The target is a BMC domain-containing protein from Bacillaceae.

Target sequence: MKRSLGLIEVIGTVTAMIAIDAMSKHAFVEVIKVEEAGSGLLTIMIEGDLASVQAALEVGATQASHHGEVVTMKSIPKPDDKMYGKLIPDKEGDSA

Starting nanobody, numbered sequentially along the chain: QVQLQESGGGLVQPGGSLRLSCAASGSITSRTLVGWYRQAPGKQREPVAISVTSDNTIYAEPVKGRFTISRDNAQNKVYLQMNSLKPEDTAVYYCWLNDQATRSSSWGQGTQVTVSS

A model of the two together, with the target as the first chain:
Amino acid sequence: MKRSLGLIEVIGTVTAMIAIDAMSKHAFVEVIKVEEAGSGLLTIMIEGDLASVQAALEVGATQASHHGEVVTMKSIPKPDDKMYGKLIPDKEGDSA
Amino acid sequence: QVQLQESGGGLVQPGGSLRLSCAASGSITSRTLVGWYRQAPGKQREPVAISVTSDNTIYAEPVKGRFTISRDNAQNKVYLQMNSLKPEDTAVYYCWLNDQATRSSSWGQGTQVTVSS
Repeated sequence: MKRSLGLIEVIGTVTAMIAIDAMSKHAFVEVIKVEEAGSGLLTIMIEGDLASVQAALEVGATQASHHGEVVTMKSIPKPDDKMYGKLIPDKEGDSA
Repeated sequence: QVQLQESGGGLVQPGGSLRLSCAASGSITSRTLVGWYRQAPGKQREPVAISVTSDNTIYAEPVKGRFTISRDNAQNKVYLQMNSLKPEDTAVYYCWLNDQATRSSSWGQGTQVTVSS
């Protein structure tokens, strides 16, 4: 069963680190990638079941907003393999 | 409980380099987040570097280009190479580990880094 993805986009590396720390402590989600898009914009990707992803995004955004700006939060229920590959290019293997 | 022990701190002149090491008593895996935090006198502990994987790392802005986090999962060690050190880098540096499978975090006891002429 495929897991859902969560994305949170913040401004500032310390703000991103705070979000990573907060979300990594949440049950049943896993921080899988951080990417710097320039101009201080960072995207953090998590995966887990959809309810857990949504809860972790809320916790991460709440903690991050105390230190900086949260730009975007999104959840992607059970993305197909093509969408997963576009979002997480460093994991290029086809998962069964 | 994973125990963490830092080493490699000390006194160094501005512009110098230090390499911090962190030995973990338990396994560091691909699911383990590792990082370094620091606490200067009178300040809150702040993140310095986080490694999500060996190839996916993030650094606090004041240390970008000067500090490099790395990990040796086979030997359960985490490193911080600190180059071009400045007086404002003076702090106690703490190794941090988060085992995402168990949702548990561990901290080391800290190692003092002092940058002074």

All structures and binding effects here are computed rather than measured, and may be mistaken.

## Step 1: N56K

The binder's N56, in CDR2, lies against target K33 and V34 and hydrogen-bonds to the V34 backbone. What does N56K do?

Result: It ranks lower, so the starting design remains the reference. Lysine still touches V34 but loses the hydrogen bond and the K33 contact, and other binder contacts rearrange. It is probably too long to replace the amide, and may repel K33.

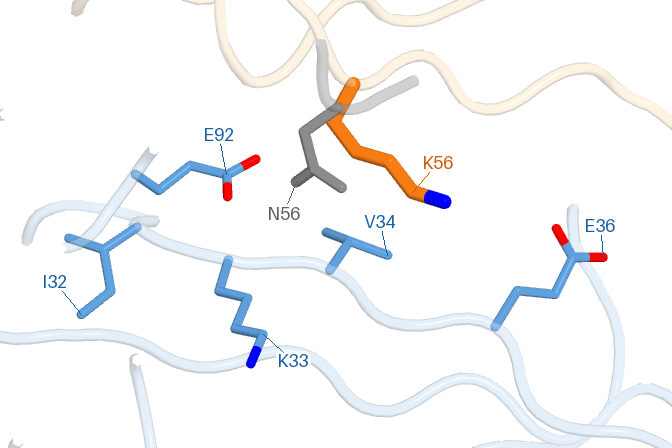
N56K beside target K33 and V34, with the old side chain gray, the new one orange and target residues blue. Dashes in these pictures mark polar contacts in a single prediction; some don't hold up in repeat predictions, and the text doesn't count them.

## Step 2: L33R

In CDR1, L33 only grazes target I20, S24 and V31. Is there room for L33R?

Result: Binding is predicted to weaken greatly, and no reliable pose emerges. A long, charged side chain may fit poorly beside this mostly nonpolar patch.

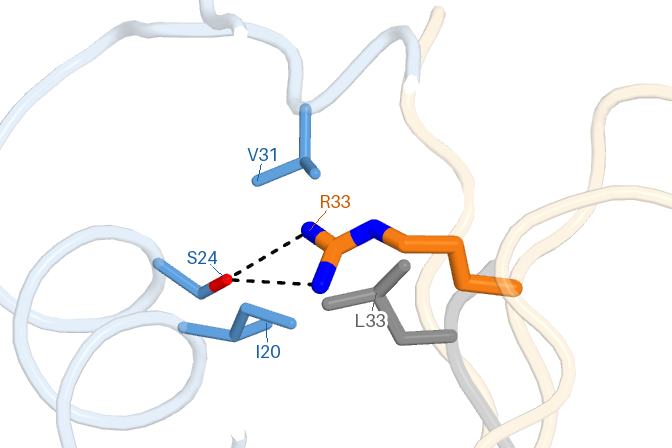
L33R with target I20, S24 and V31.

## Step 3: V52T

V52 of CDR2 rests on target V31 and I32. How does the similarly shaped threonine of V52T fare?

Result: The design ranks far lower, with its placement uncertain. Swapping a methyl for a hydroxyl probably puts an unpartnered polar group in a hydrophobic contact.

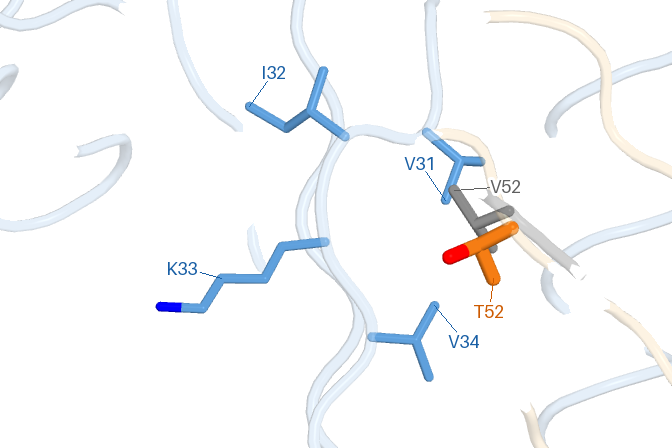
V52T near target V31 and I32.

## Step 4: V52F

What if V52F replaces that same valine, against target V31 and I32, with an aromatic ring?

Result: The change is predicted to weaken binding sharply, leaving no dependable pose. Hydrophobicity alone seems insufficient, and the ring may be too bulky.

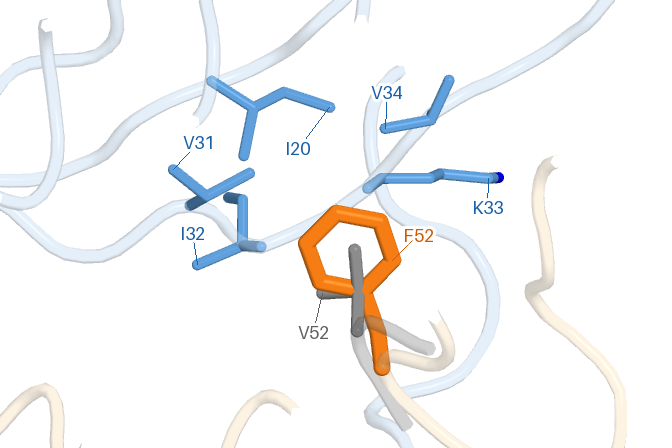
V52F with target I20, V31 and I32.

## Step 5: L33R/N56A

L33 skims target I20, S24 and V31, while N56 bonds to the target's V34 backbone. What follows from L33R/N56A?

Result: The pair ranks far lower and cannot be placed with confidence. L33R did this alone, so the effect of alanine is unknown.

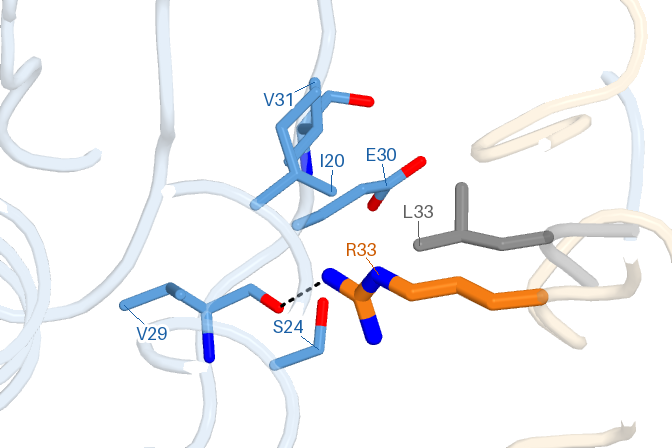
L33R near target I20, S24 and V31.

## Step 6: R103K

R103, in CDR3, leans on target A27 and F28. Does R103K matter, given that the charge stays?

Result: It ranks higher and becomes the reference. K103 touches target H26 and A27 and hydrogen-bonds to the backbone of S24, H26 and V29. Its compact ammonium group likely fits among the carbonyls at this helix end better than arginine's flat tip.

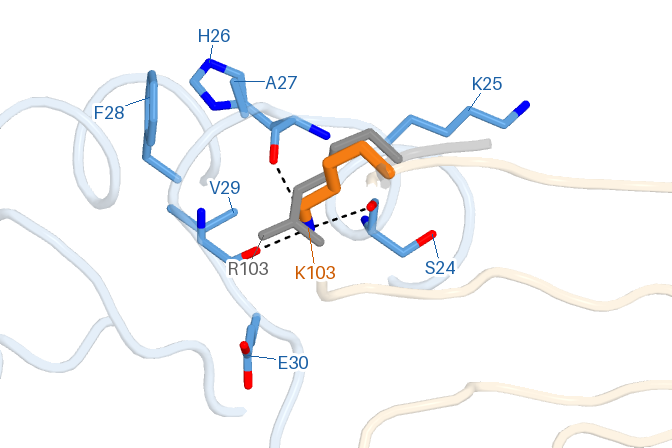
R103K beside target residues S24 through E30.

## Step 7: V52I/D99N

V52 sits on target V31 and I32, while D99 in CDR3 has no lasting target contact. What does V52I/D99N bring?

Result: Together they are predicted to strengthen binding, and both enter the reference. I52 keeps valine's partners and reaches target I20, and binder N98 gains a hydrogen bond to target S24. N99 remains out of steady contact. Isoleucine may fill space without threonine's polarity or phenylalanine's bulk, but neither change is tested alone.

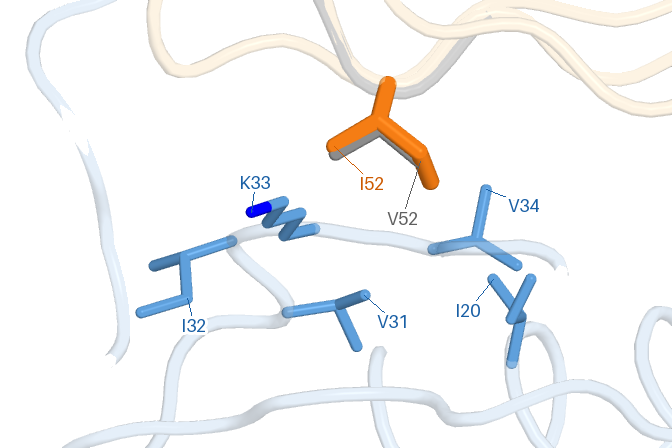
V52I with target I20, V31 and I32.

## Step 8: N98I

N98 of CDR3 touches target S24 and hydrogen-bonds to it. How does the nonpolar N98I compare?

Result: The design ranks higher, and I98 is carried forward. The hydrogen bond goes, but isoleucine lies against both S24 and K25 of the target. Packing along the lysine's hydrocarbon stem plausibly outweighs a bond that water can also supply.

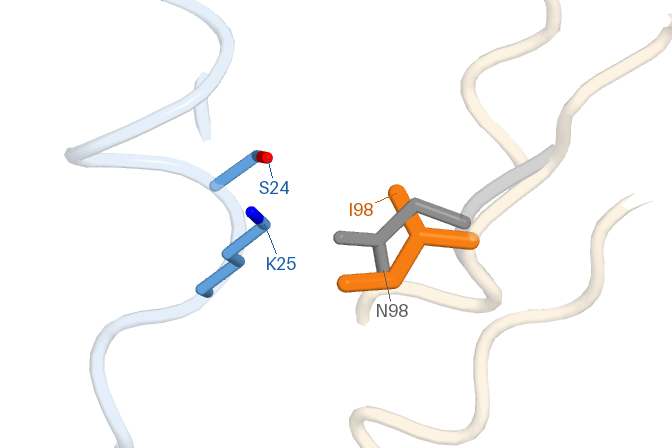
N98I with target S24 and K25.

## Step 9: R31N

R31 in CDR1 forms a salt bridge with target E30, but also sits near the like-charged target R3. What happens with R31N?

Result: The ranking is essentially unchanged, and the reference keeps R31. Asparagine only brushes E30. Losing the attraction and the repulsion together may roughly cancel out.

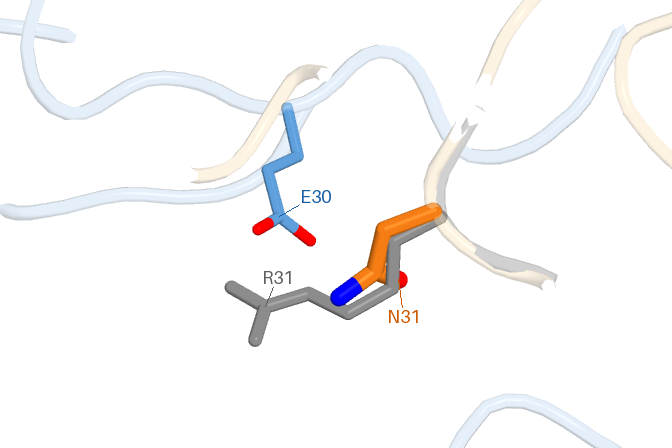
R31N beside target E30.

## Step 10: N56Y

N56 still contacts target K33 and bonds to the V34 backbone. What does the larger N56Y offer?

Result: Binding is predicted to weaken, so N56 stays. Tyrosine touches target K33, V34 and D90 and hydrogen-bonds to D90, but gives up the backbone bond. The new partner, near the target's possibly flexible end, seems a poor exchange.

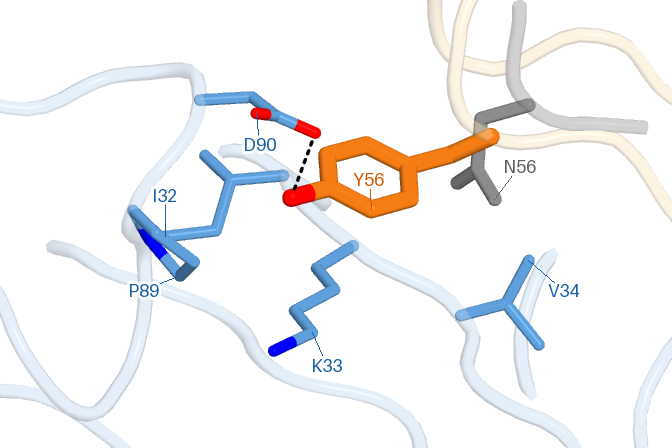
N56Y with target K33, V34 and D90.

## Step 11: L33G/I52G

L33 lightly meets target I20, S24 and V31, and I52 now lies along target V31 through V34. How does L33G/I52G fare without either side chain?

Result: It ranks far lower, with no trustworthy pose. Lost hydrophobic packing and a looser backbone could both contribute, and the two changes cannot be separated.

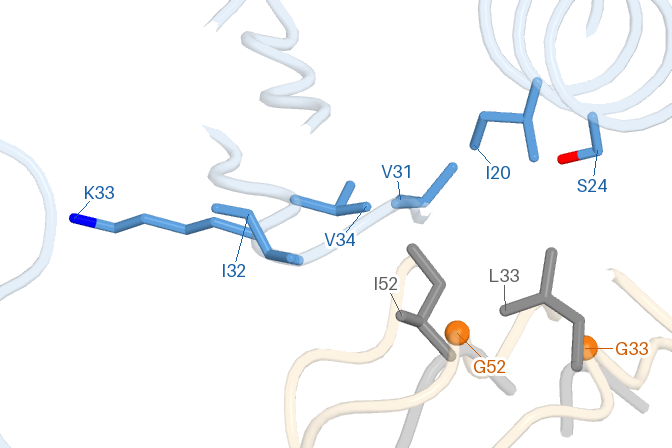
L33G/I52G with target I20, S24 and V31 through V34.

## Step 12: A101P

A101 in CDR3 makes only slight contact with target E30. What is the effect of a more rigid A101P?

Result: Predicted binding is about the same, and the reference retains alanine. Proline touches E30 just as lightly, suggesting that the loop accepts it but gains little.

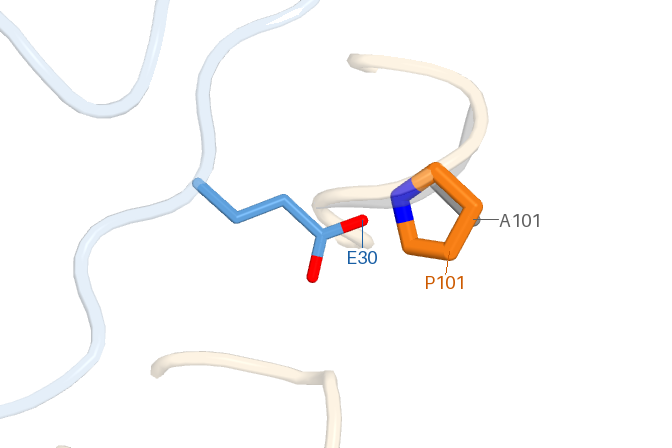
A101P near target E30.

## Step 13: N56S/I58L

N56 bonds to the target's V34 backbone, and I58, also in CDR2, nestles against target T13, M17, V34 and L42. What comes of N56S/I58L?

Result: The pair is predicted to weaken binding substantially and is dropped. S56 keeps the backbone bond but loses its packing on K33 and V34, while L58 loses T13. The hydrogen bond from binder Y37 to target D21 also disappears. Close shape matching probably matters, though neither change can be singled out.

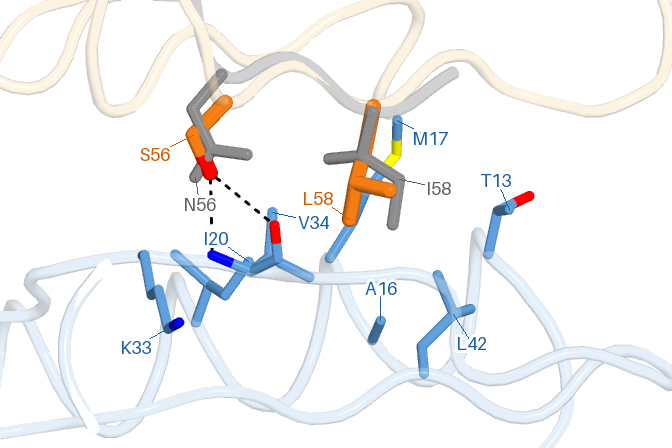
N56S/I58L with target T13, M17, K33, V34 and L42.

## Step 14: T102R

T102 of CDR3 has no persistent contact with the target. Does T102R make a difference?

Result: It ranks lower, and T102 stays. Arginine finds no steady partner either, so the contacts do not explain the drop.

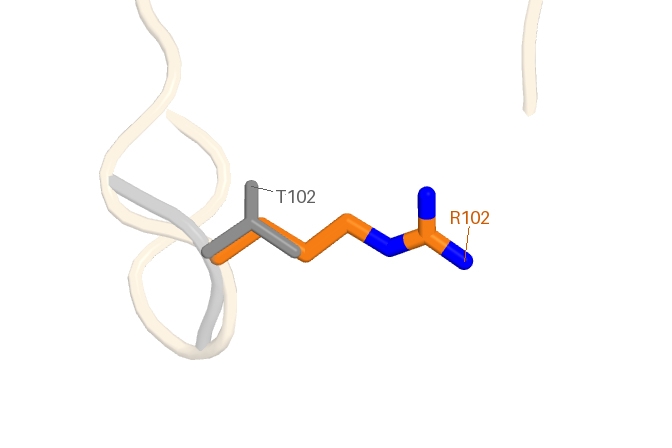
T102R, with no target residue close enough to draw.

## Step 15: K103R

K103 bonds to the backbone of target S24, H26 and V29. In the current reference, what does restoring arginine with K103R do?

Result: The reversal is predicted to weaken binding, so lysine is kept. Arginine returns to target A27 and F28 without the backbone bonds, which supports the explanation in step 6.

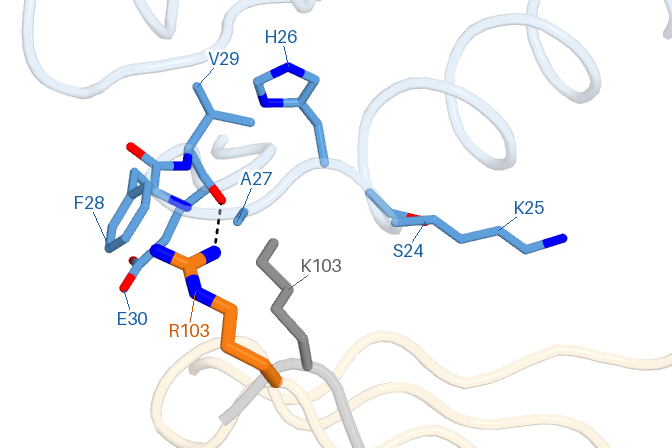
K103R beside target residues S24 through E30.

## Step 16: I58W

I58 occupies the patch formed by target T13, M17, V34 and L42. How does I58W fit there?

Result: The design ranks far lower, and the pose shifts. Tryptophan hydrogen-bonds to target E36 but loses M17, and binder E61 ends up near the like-charged E36. Binder Y37, I50 and I52 lose their contacts with target D21, I20 and K33, respectively. The ring probably displaces the binder because it is too large for the patch.

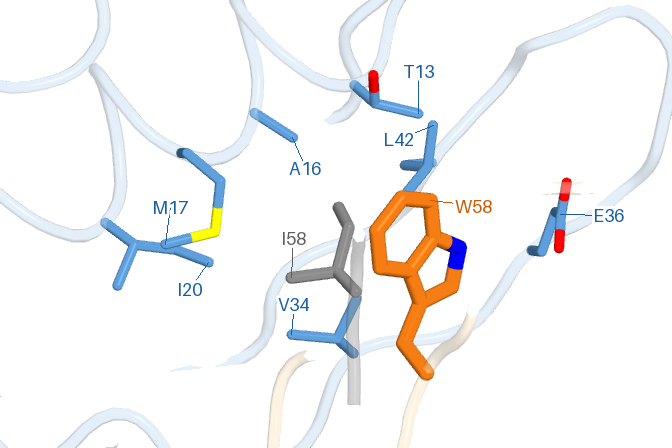
I58W with target T13, M17, V34, E36 and L42.

## What the predictions favor

The best design is the reference from step 8, carrying V52I/N98I/D99N/R103K. It ranks far higher than the start, and its interface is modelled with confidence.

Final sequence: QVQLQESGGGLVQPGGSLRLSCAASGSITSRTLVGWYRQAPGKQREPVAISITSDNTIYAEPVKGRFTISRDNAQNKVYLQMNSLKPEDTAVYYCWLINQATKSSSWGQGTQVTVSS

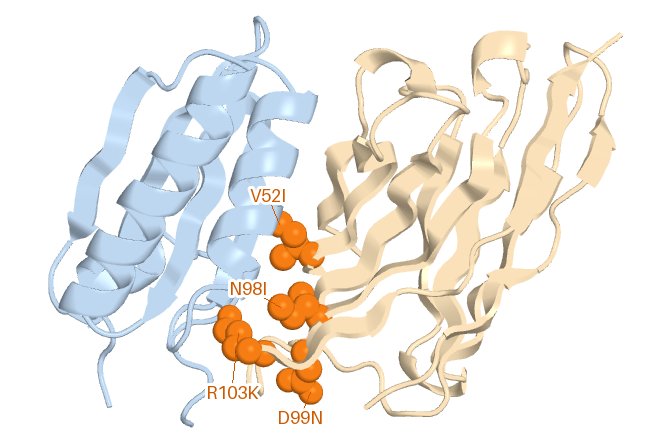
The final complex, with the target pale blue, the binder pale orange and side chains that differ from the start as orange spheres.

The predictions favor medium-sized, branched hydrophobic side chains in CDR2: I50 on target M17 and I20, I52 along V31 through V34, and I58 among T13, M17, V34 and L42. In CDR3, they favor nonpolar I98 against target S24 and K25.

The preferred polar contacts often reach the target's backbone. Binder K103 bonds to S24, H26 and V29, and N56 bonds to V34 while also packing. Other modelled links were never varied: binder Q100 to target V31, Y59 and E61 to T13, Y37 to D21, and K64 to E36.

Binder positions 31 and 101 tolerate the changes tried. The predictions argue against aromatic bulk at 52, 56 or 58, threonine at 52, lysine at 56, and arginine at 33, 102 or 103, and against the pairs L33G/I52G and N56S/I58L.